Editing a nanobody against a putative Se/S carrier protein-like domain

The target is a putative Se/S carrier protein-like domain-containing protein from Clostridiaceae.

Target sequence: MKNMPEEESYYIAVFESKNHALQTYQHLEGLNLQQFQIIATPCKIKAGCSYSIRFDALEDLDVLIRETKRVHKKIASVYYVERTNRIRSFKKIKII

Starting nanobody, numbered sequentially: EVQLQASGGGLVQAGGSLRLSCAASGRTSNIQTMAWFRQAPGKEREFVTAISRSGSRTSYTDSVKGRFTISRDNAKNTVYLEMNSLKPEDTAVYYCATSRIVDLPDFSDEGDYFYWGQGTQVTVSS

Modelled complex:
């Protein structure tokens, strides 16, 4: 049990499809890029069965974009997520 | 990478019991859901049961509810399947599988499991 007030911030990349996220994650794992974690997409962002890739540092977004293109998949959107006292907020990040 | 080694299969008479084990090695720190699937001869592989990382969530296919129990020991990176009241229709190769997906909402889709063991044969005779 964790009782401390939590400030947690991270990024998630939502992919065009479940398969895009899974195949991209398999690629990242094969490159031993352990900063990336695959998660179920939060319901606030997208209803239904979807997966996203989480990372904690913005500099890893460039790595993720590059490697996603290498496997011919597409990131649909990226969000900055903050969680304070069990409340999450989502802020869409413009990607170029 | 994760390697999975399943064991504990064998030949047992109907009504009997078996305990399967599946030990994970390699990069085990990110394993989330651990599951058992089975494949009978001439049939497609089907979901049997799964357990979340904490053990707080479990799921069972209807045909094994009340007879099979899944558990895991995270210190040993091992998942177990206690099979009781075995029936001839439980005859299959049993595969363990793992997923790295955090908070996987549905345990039964085999496409969500990245790593698979080699399987262990369970044969239930009448």
């Amino acid at each position: 049990m964790k009782n401390m007030p939590e400030e947690e911030s991270y990024y998630i990349a939502v992919f065009e499809s479940k398969n895009h996220a899974l195949q991209t994650y398999q690629h990242l794992e094969g490159l031993n890029l352990q900063q990336f974690q695959i998660i179920a997409t939060p319901c606030k962002i997208k209803a239904g069965c979807s997966y996203s890739i989480r990372f904690d540092a913005l500099e890893d977004l460039d790595v993720l974009i590059r490697e996603t293109k290498r496997v011919h998949k597409k990131i649909a959107s990226v969000y900055y997520v903050e969680r304070t006292n069990r409340i999450r907020s989502f802020k869409k990040i413009k990607i170029i | 990478e994760v390697q999975l080694q399943a064991s504990g299969g064998g030949l047992v008479q109907a009504g009997g019991s078996l305990r399967l084990s599946c030990a994970a090695s390699g990069r085990t720190s990110n394993i989330q859901t651990m599951a058992w699937f089975r494949q009978a001869p001439g049939k497609e592989r089907e979901f049997v049961t799964a357990i979340s990382r904490s053990g707080s969530r479990t799921s069972y296919t209807d045909s094994v509810k009340g007879r099979f129990t899944i558990s895991r020991d995270n210190a040993k990176n091992t998942v177990y399947l206690e099979m009781n009241s075995l029936k001839p229709e439980d005859t299959a190769v049993y595969y363990c599988a793992t997923s790295r997906i955090v908070d996987l909402p549905d345990f039964s889709d085999e496409g969500d499991y990245f790593y698979w063991g080699q399987g262990t044969q369970v044969t239930v005779s009448s």

All structures and outcomes here were computed, and no binding was measured.

1. Editing Val102 to Arg and Pro105 to Asp in CDR3 gave a poorer predicted binder than the starting design, the initial reference. Val102 had rested against target Gln37 and Ile39, hydrogen bonding backbone to backbone with Ile38 and Ala40, while Pro105 only grazed Ala40. The variant could not be placed reliably. Added charge may have suited this largely nonpolar strand poorly.

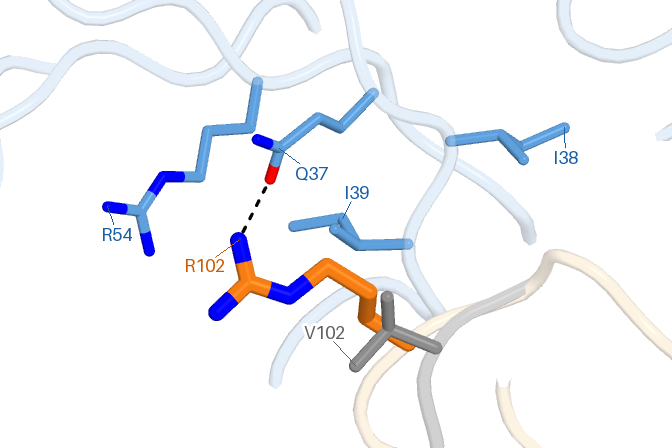
Val102 to Arg near target Gln37, Ile38, Ile39 and Arg54, with the old side chain gray, the new one orange and target residues blue. Here and below, any dashes link polar atoms that lie close in one sampled model; a bond that most other predictions lack is treated as absent in the text.

2. With Arg100 to Tyr and Tyr115 to Phe, the modelled interface deteriorated. Arg100 had lain against target helix residues Tyr25 and Glu29, forming a salt bridge with the latter, and Tyr115 had hydrogen bonded to Glu29. Removing both the charge and the hydroxyl that met this glutamate may explain why no dependable pose emerged.

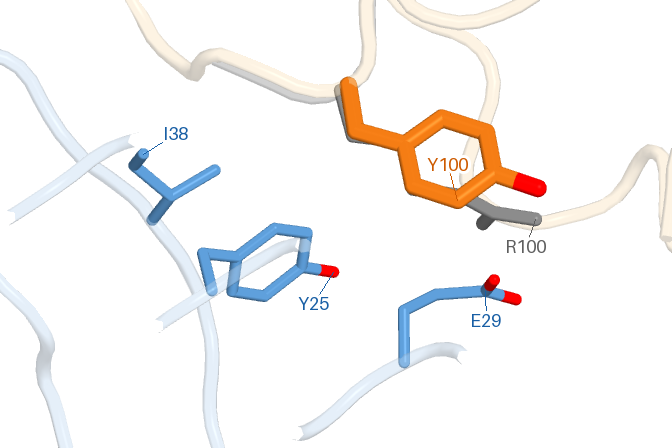
Arg100 to Tyr beside target Tyr25, Glu29 and Ile38.

3. Tyr115 to Lys alone was predicted to diminish binding. Lysine could in principle have replaced the tyrosine's hydrogen bond to target Glu29 with a salt bridge, but the binder's placement became uncertain, leaving no evidence of one.

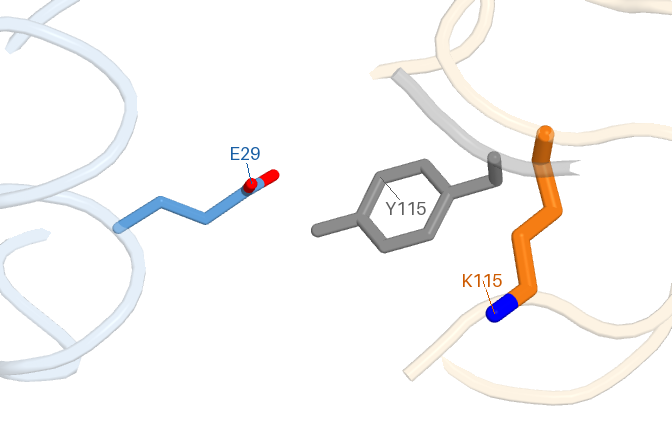
Tyr115 to Lys beside target Glu29.

4. Arg100 to Lys together with Phe114 to Tyr was predicted to be damaging. Lysine retained the positive charge, while tyrosine added a hydroxyl to a ring that had nestled against target Leu22, Tyr25 and Gln26. That spot may disfavor polar groups, though the pose was too uncertain to tell.

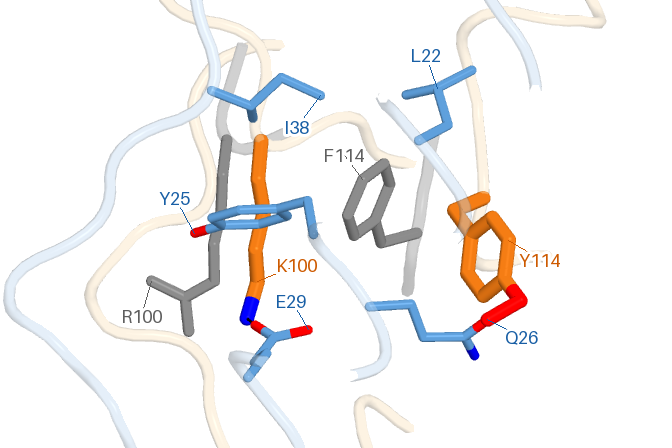
Arg100 to Lys and Phe114 to Tyr with target Leu22, Tyr25, Gln26, Glu29 and Ile38.

5. Asp109 to Arg, paired with Tyr115 to Phe, produced a poorer predicted binder without a settled pose. Asp109 had formed a salt bridge with target Lys18, so reversing its charge could have introduced repulsion. The hydroxyl that bonded to target Glu29 was removed too, so neither edit could be singled out.

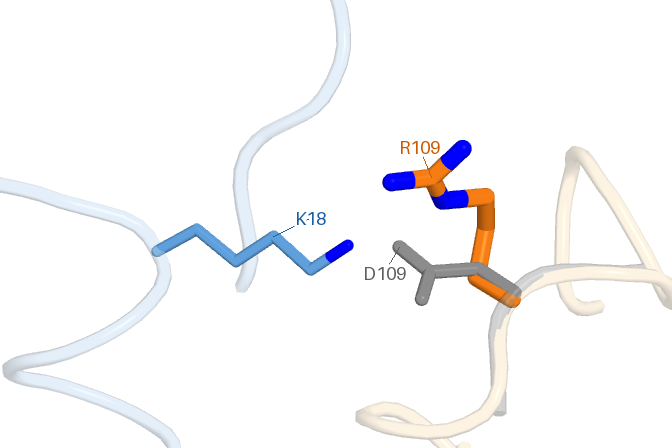
Asp109 to Arg near target Lys18, with the variant overlaid on the earlier pose.

6. The modelled interface deteriorated with Tyr115 to Asn. Asparagine can donate a hydrogen bond, but is much shorter than the tyrosine that had touched and bonded to target Glu29. No trustworthy pose showed whether that mattered, and the starting design remained the reference.

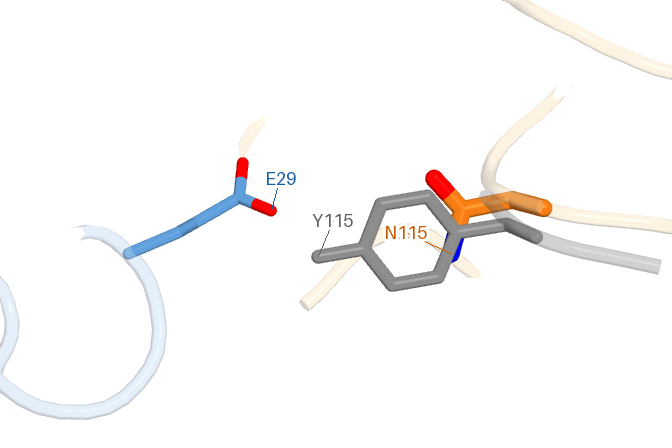
Tyr115 to Asn beside target Glu29.

7. Arg100 to Lys with Val102 to Leu was predicted to boost binding greatly, and became the reference. Lys100 kept the salt bridge to target Glu29 but left Tyr25, while Leu102 preserved valine's strand contacts and backbone bonds. The pose shifted, bringing binder Ile101 against target Ala40 and binder Asp103 against target Ile39. Binder Arg27, Phe114 and Tyr115 gave up contacts with target Asn32, Gln26 and Glu29, respectively, though Tyr115 kept its hydrogen bond. CDR3 may have seated better along the strand, but neither edit was tested alone.

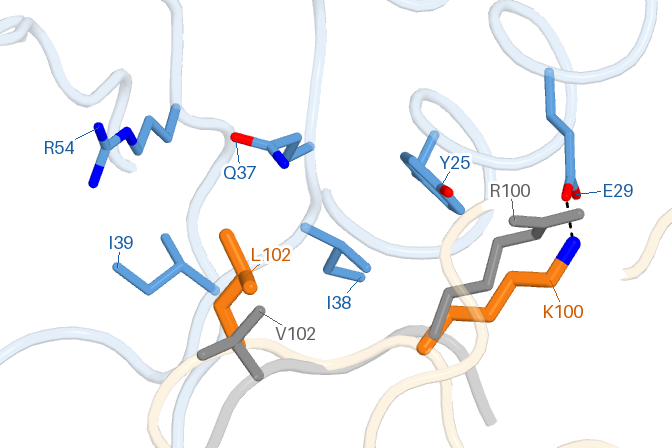
Val102 to Leu and Arg100 to Lys with target Tyr25, Glu29, Gln37, Ile38, Ile39 and Arg54.

8. Asp112 to Tyr made a much poorer predicted binder, with no reliable placement. The aspartate had formed a salt bridge with target Lys18 and a hydrogen bond with target Tyr51. A bulky, neutral ring probably could not stand in for a small carboxylate serving both partners.

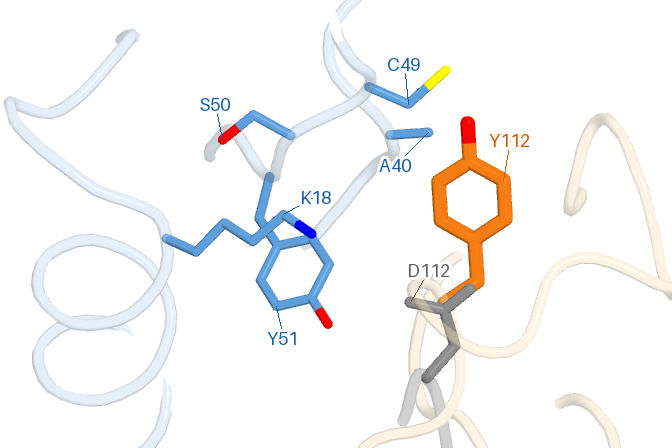
Asp112 to Tyr near target Lys18, Ala40, Cys49, Ser50 and Tyr51.

9. Lys100 to Arg, Leu102 to Ile and Glu110 to Pro were together predicted to be very damaging. Lys100 had paired with target Glu29, Leu102 had lain along the target strand, and Glu110 had made no lasting contact. The pose became unreliable, perhaps because isoleucine's branching or proline's rigidity altered the loop.

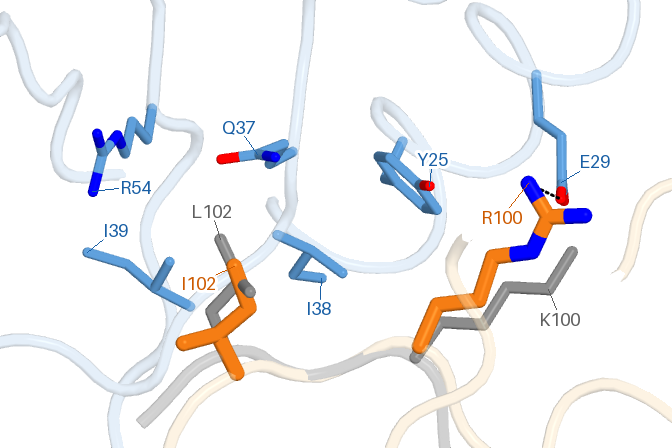
Leu102 to Ile and Lys100 to Arg with target Tyr25, Glu29, Gln37, Ile38, Ile39 and Arg54.

10. The modelled interface improved with Ile101 to Val and Glu110 to Arg, and both were carried forward. The smaller valine still met target Ile38, Ile39, Ala40 and Tyr51, suggesting that this hydrophobic patch did not need the extra carbon. Residue 110 stayed clear of the target, while Arg27 in CDR1 gained contact with target Glu29. These small differences did not clearly explain the gain.

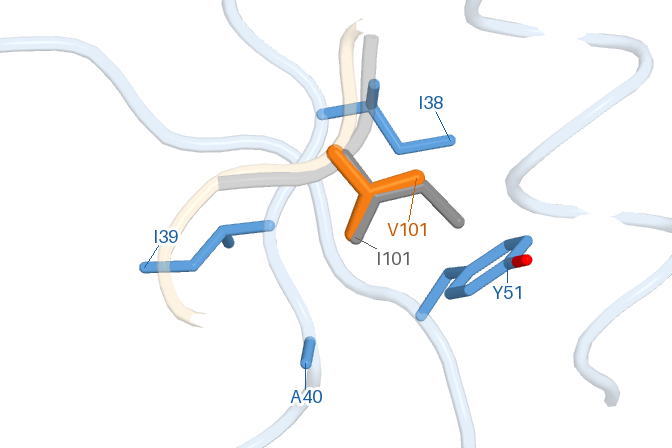
Ile101 to Val against target Ile38, Ile39, Ala40 and Tyr51.

11. Asp103 to Tyr was predicted to diminish binding sharply. Tyrosine kept the contact with target Ile39 and even added a hydrogen bond to target Arg54, so lost contacts were not the explanation. With target Arg54 and Arg88 nearby, a small acidic residue may simply have suited the site better.

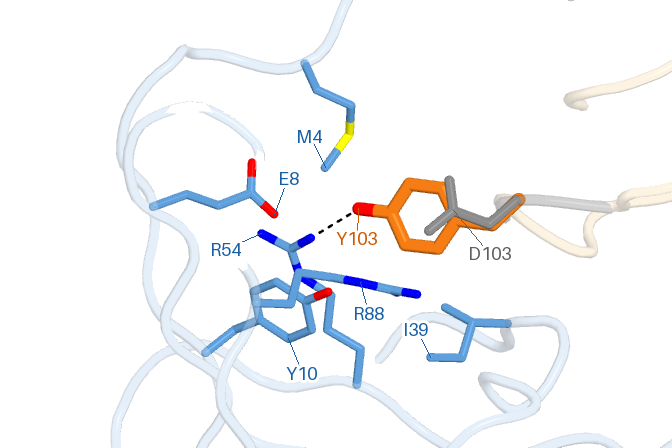
Asp103 to Tyr near target Tyr10, Ile39, Arg54 and Arg88.

12. Ser29 to Phe, Asp112 to Gln and Phe114 to Leu yielded a far poorer predicted binder that could not be positioned with confidence. Ser29 in CDR1 had only brushed target Gln34. The likelier costs were the charge that Asp112 offered target Lys18 and the ring that Phe114 set against target Leu22, Ile38 and Tyr51.

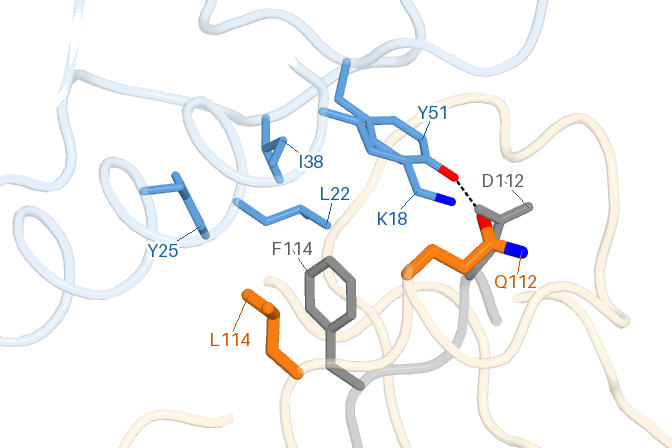
Phe114 to Leu and Asp112 to Gln with target Lys18, Leu22, Tyr25, Ile38 and Tyr51.

13. With Leu102 to Val and Leu104 to Met, the modelled interface deteriorated. Valine kept leucine's strand contacts, and residue 104 traded a glancing touch on target Ala40 for one on Tyr51. Binder Asp109 regained its salt bridge to target Lys18, but binder Arg27, Val101 and Asp103 no longer rested against target Glu29, Ala40 and Ile39, respectively. This partly reversed round 7, hinting that leucine helped seat the loop.

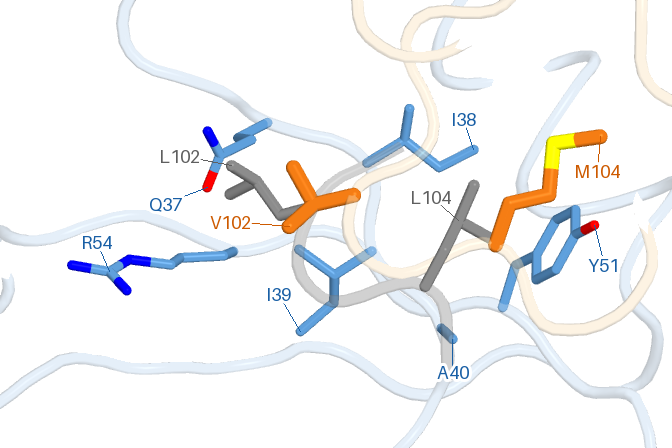
Leu102 to Val and Leu104 to Met with target Gln37, Ile38, Ile39, Ala40, Tyr51 and Arg54.

14. Tyr115 to Asp was predicted to be advantageous and entered the reference. Aspartate made no persistent target contact, so the tyrosine's hydrogen bond to target Glu29 disappeared, as did binder Arg27's contacts with that residue. The contacts did not account for the improvement. The tyrosine was evidently dispensable here, although replacing it with Lys or Asn had hurt the starting design.

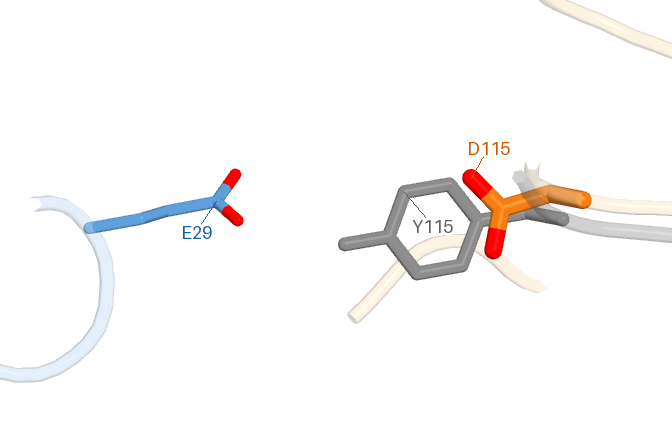
Tyr115 to Asp near target Glu29.

15. Lys100 to Asn, Asp109 to Gln and Gly111 to Pro gave a better predicted binder, and all were kept. Asn100 replaced the salt bridge with hydrogen bonds to target Tyr25 and Glu29. Residue 109 lost its faint touch on target Lys18, while Pro111 skimmed target Tyr51 as glycine had. Binder Arg27 recovered its bond to the target Glu29 backbone, and binder Phe114 left target Tyr51. Either the new hydrogen bonding or a stiffer loop could have helped.

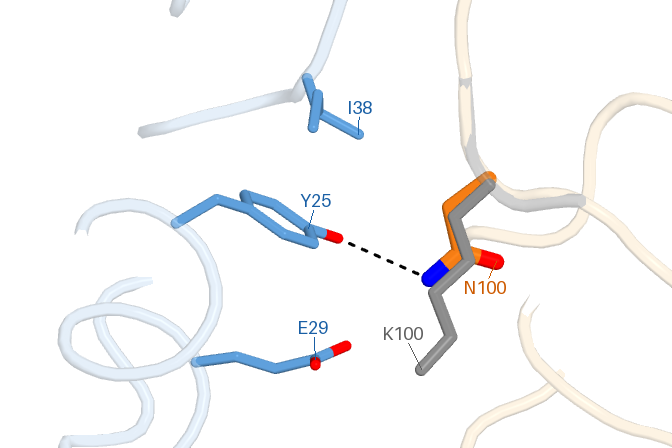
Lys100 to Asn beside target Tyr25, Glu29 and Ile38.

16. Arg27 to Ser, Asp103 to Thr and Phe114 to His were predicted to diminish binding severely, leaving no credible pose. Arg27 had bonded to the target Glu29 backbone, Asp103 had touched target Ile39 and formed a salt bridge with Arg88, and Phe114 had lain against target Leu22, Tyr25 and Ile38. Losing reach, charge or a hydrophobic ring could each have contributed.

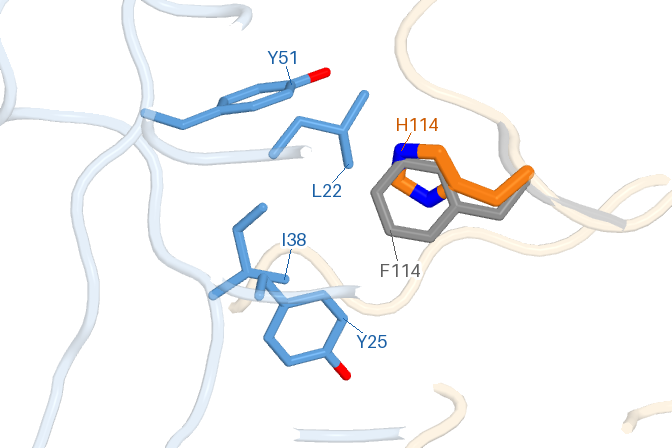
Phe114 to His near target Leu22, Tyr25, Ile38 and Tyr51, with the variant overlaid on the earlier pose.

The best design overall came from round 15. It had a confidently modelled interface and was a far better predicted binder than the start, carrying Asn100, Val101, Leu102, Gln109, Arg110, Pro111 and Asp115.

Final sequence: EVQLQASGGGLVQAGGSLRLSCAASGRTSNIQTMAWFRQAPGKEREFVTAISRSGSRTSYTDSVKGRFTISRDNAKNTVYLEMNSLKPEDTAVYYCATSNVLDLPDFSQRPDYFDWGQGTQVTVSS

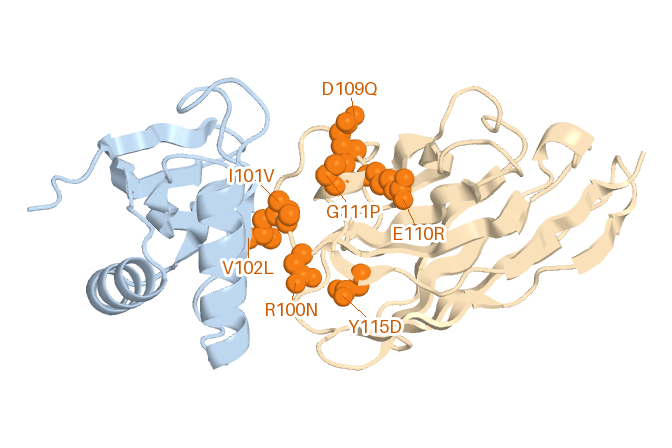
The final complex, with the target pale blue, the binder pale orange and side chains differing from the start as orange spheres.

For this target, the predictions favored a CDR3 with hydrophobic residues along the strand from Gln37 to Ala40: binder Val101 against target Ile38, Ile39, Ala40 and Tyr51, and binder Leu102 pairing its backbone with the strand. They favored small acidic residues at binder position 103, facing target Arg88, and at 112, facing target Lys18 and Tyr51. Binder Phe114 covered target Leu22, Tyr25 and Ile38, while binder Asn100 and Arg27 supplied hydrogen bonds around target Glu29, where a salt bridge was not required.

The clearest edits to avoid were tyrosine at binder positions 103 and 112, each predicted to be very damaging alone. Replacing Phe114 or putting a charge at 102 also fared poorly, though only alongside other edits. Binder positions 109, 110 and 115 needed no steady target contact in the final model, and substitutions there had mixed outcomes.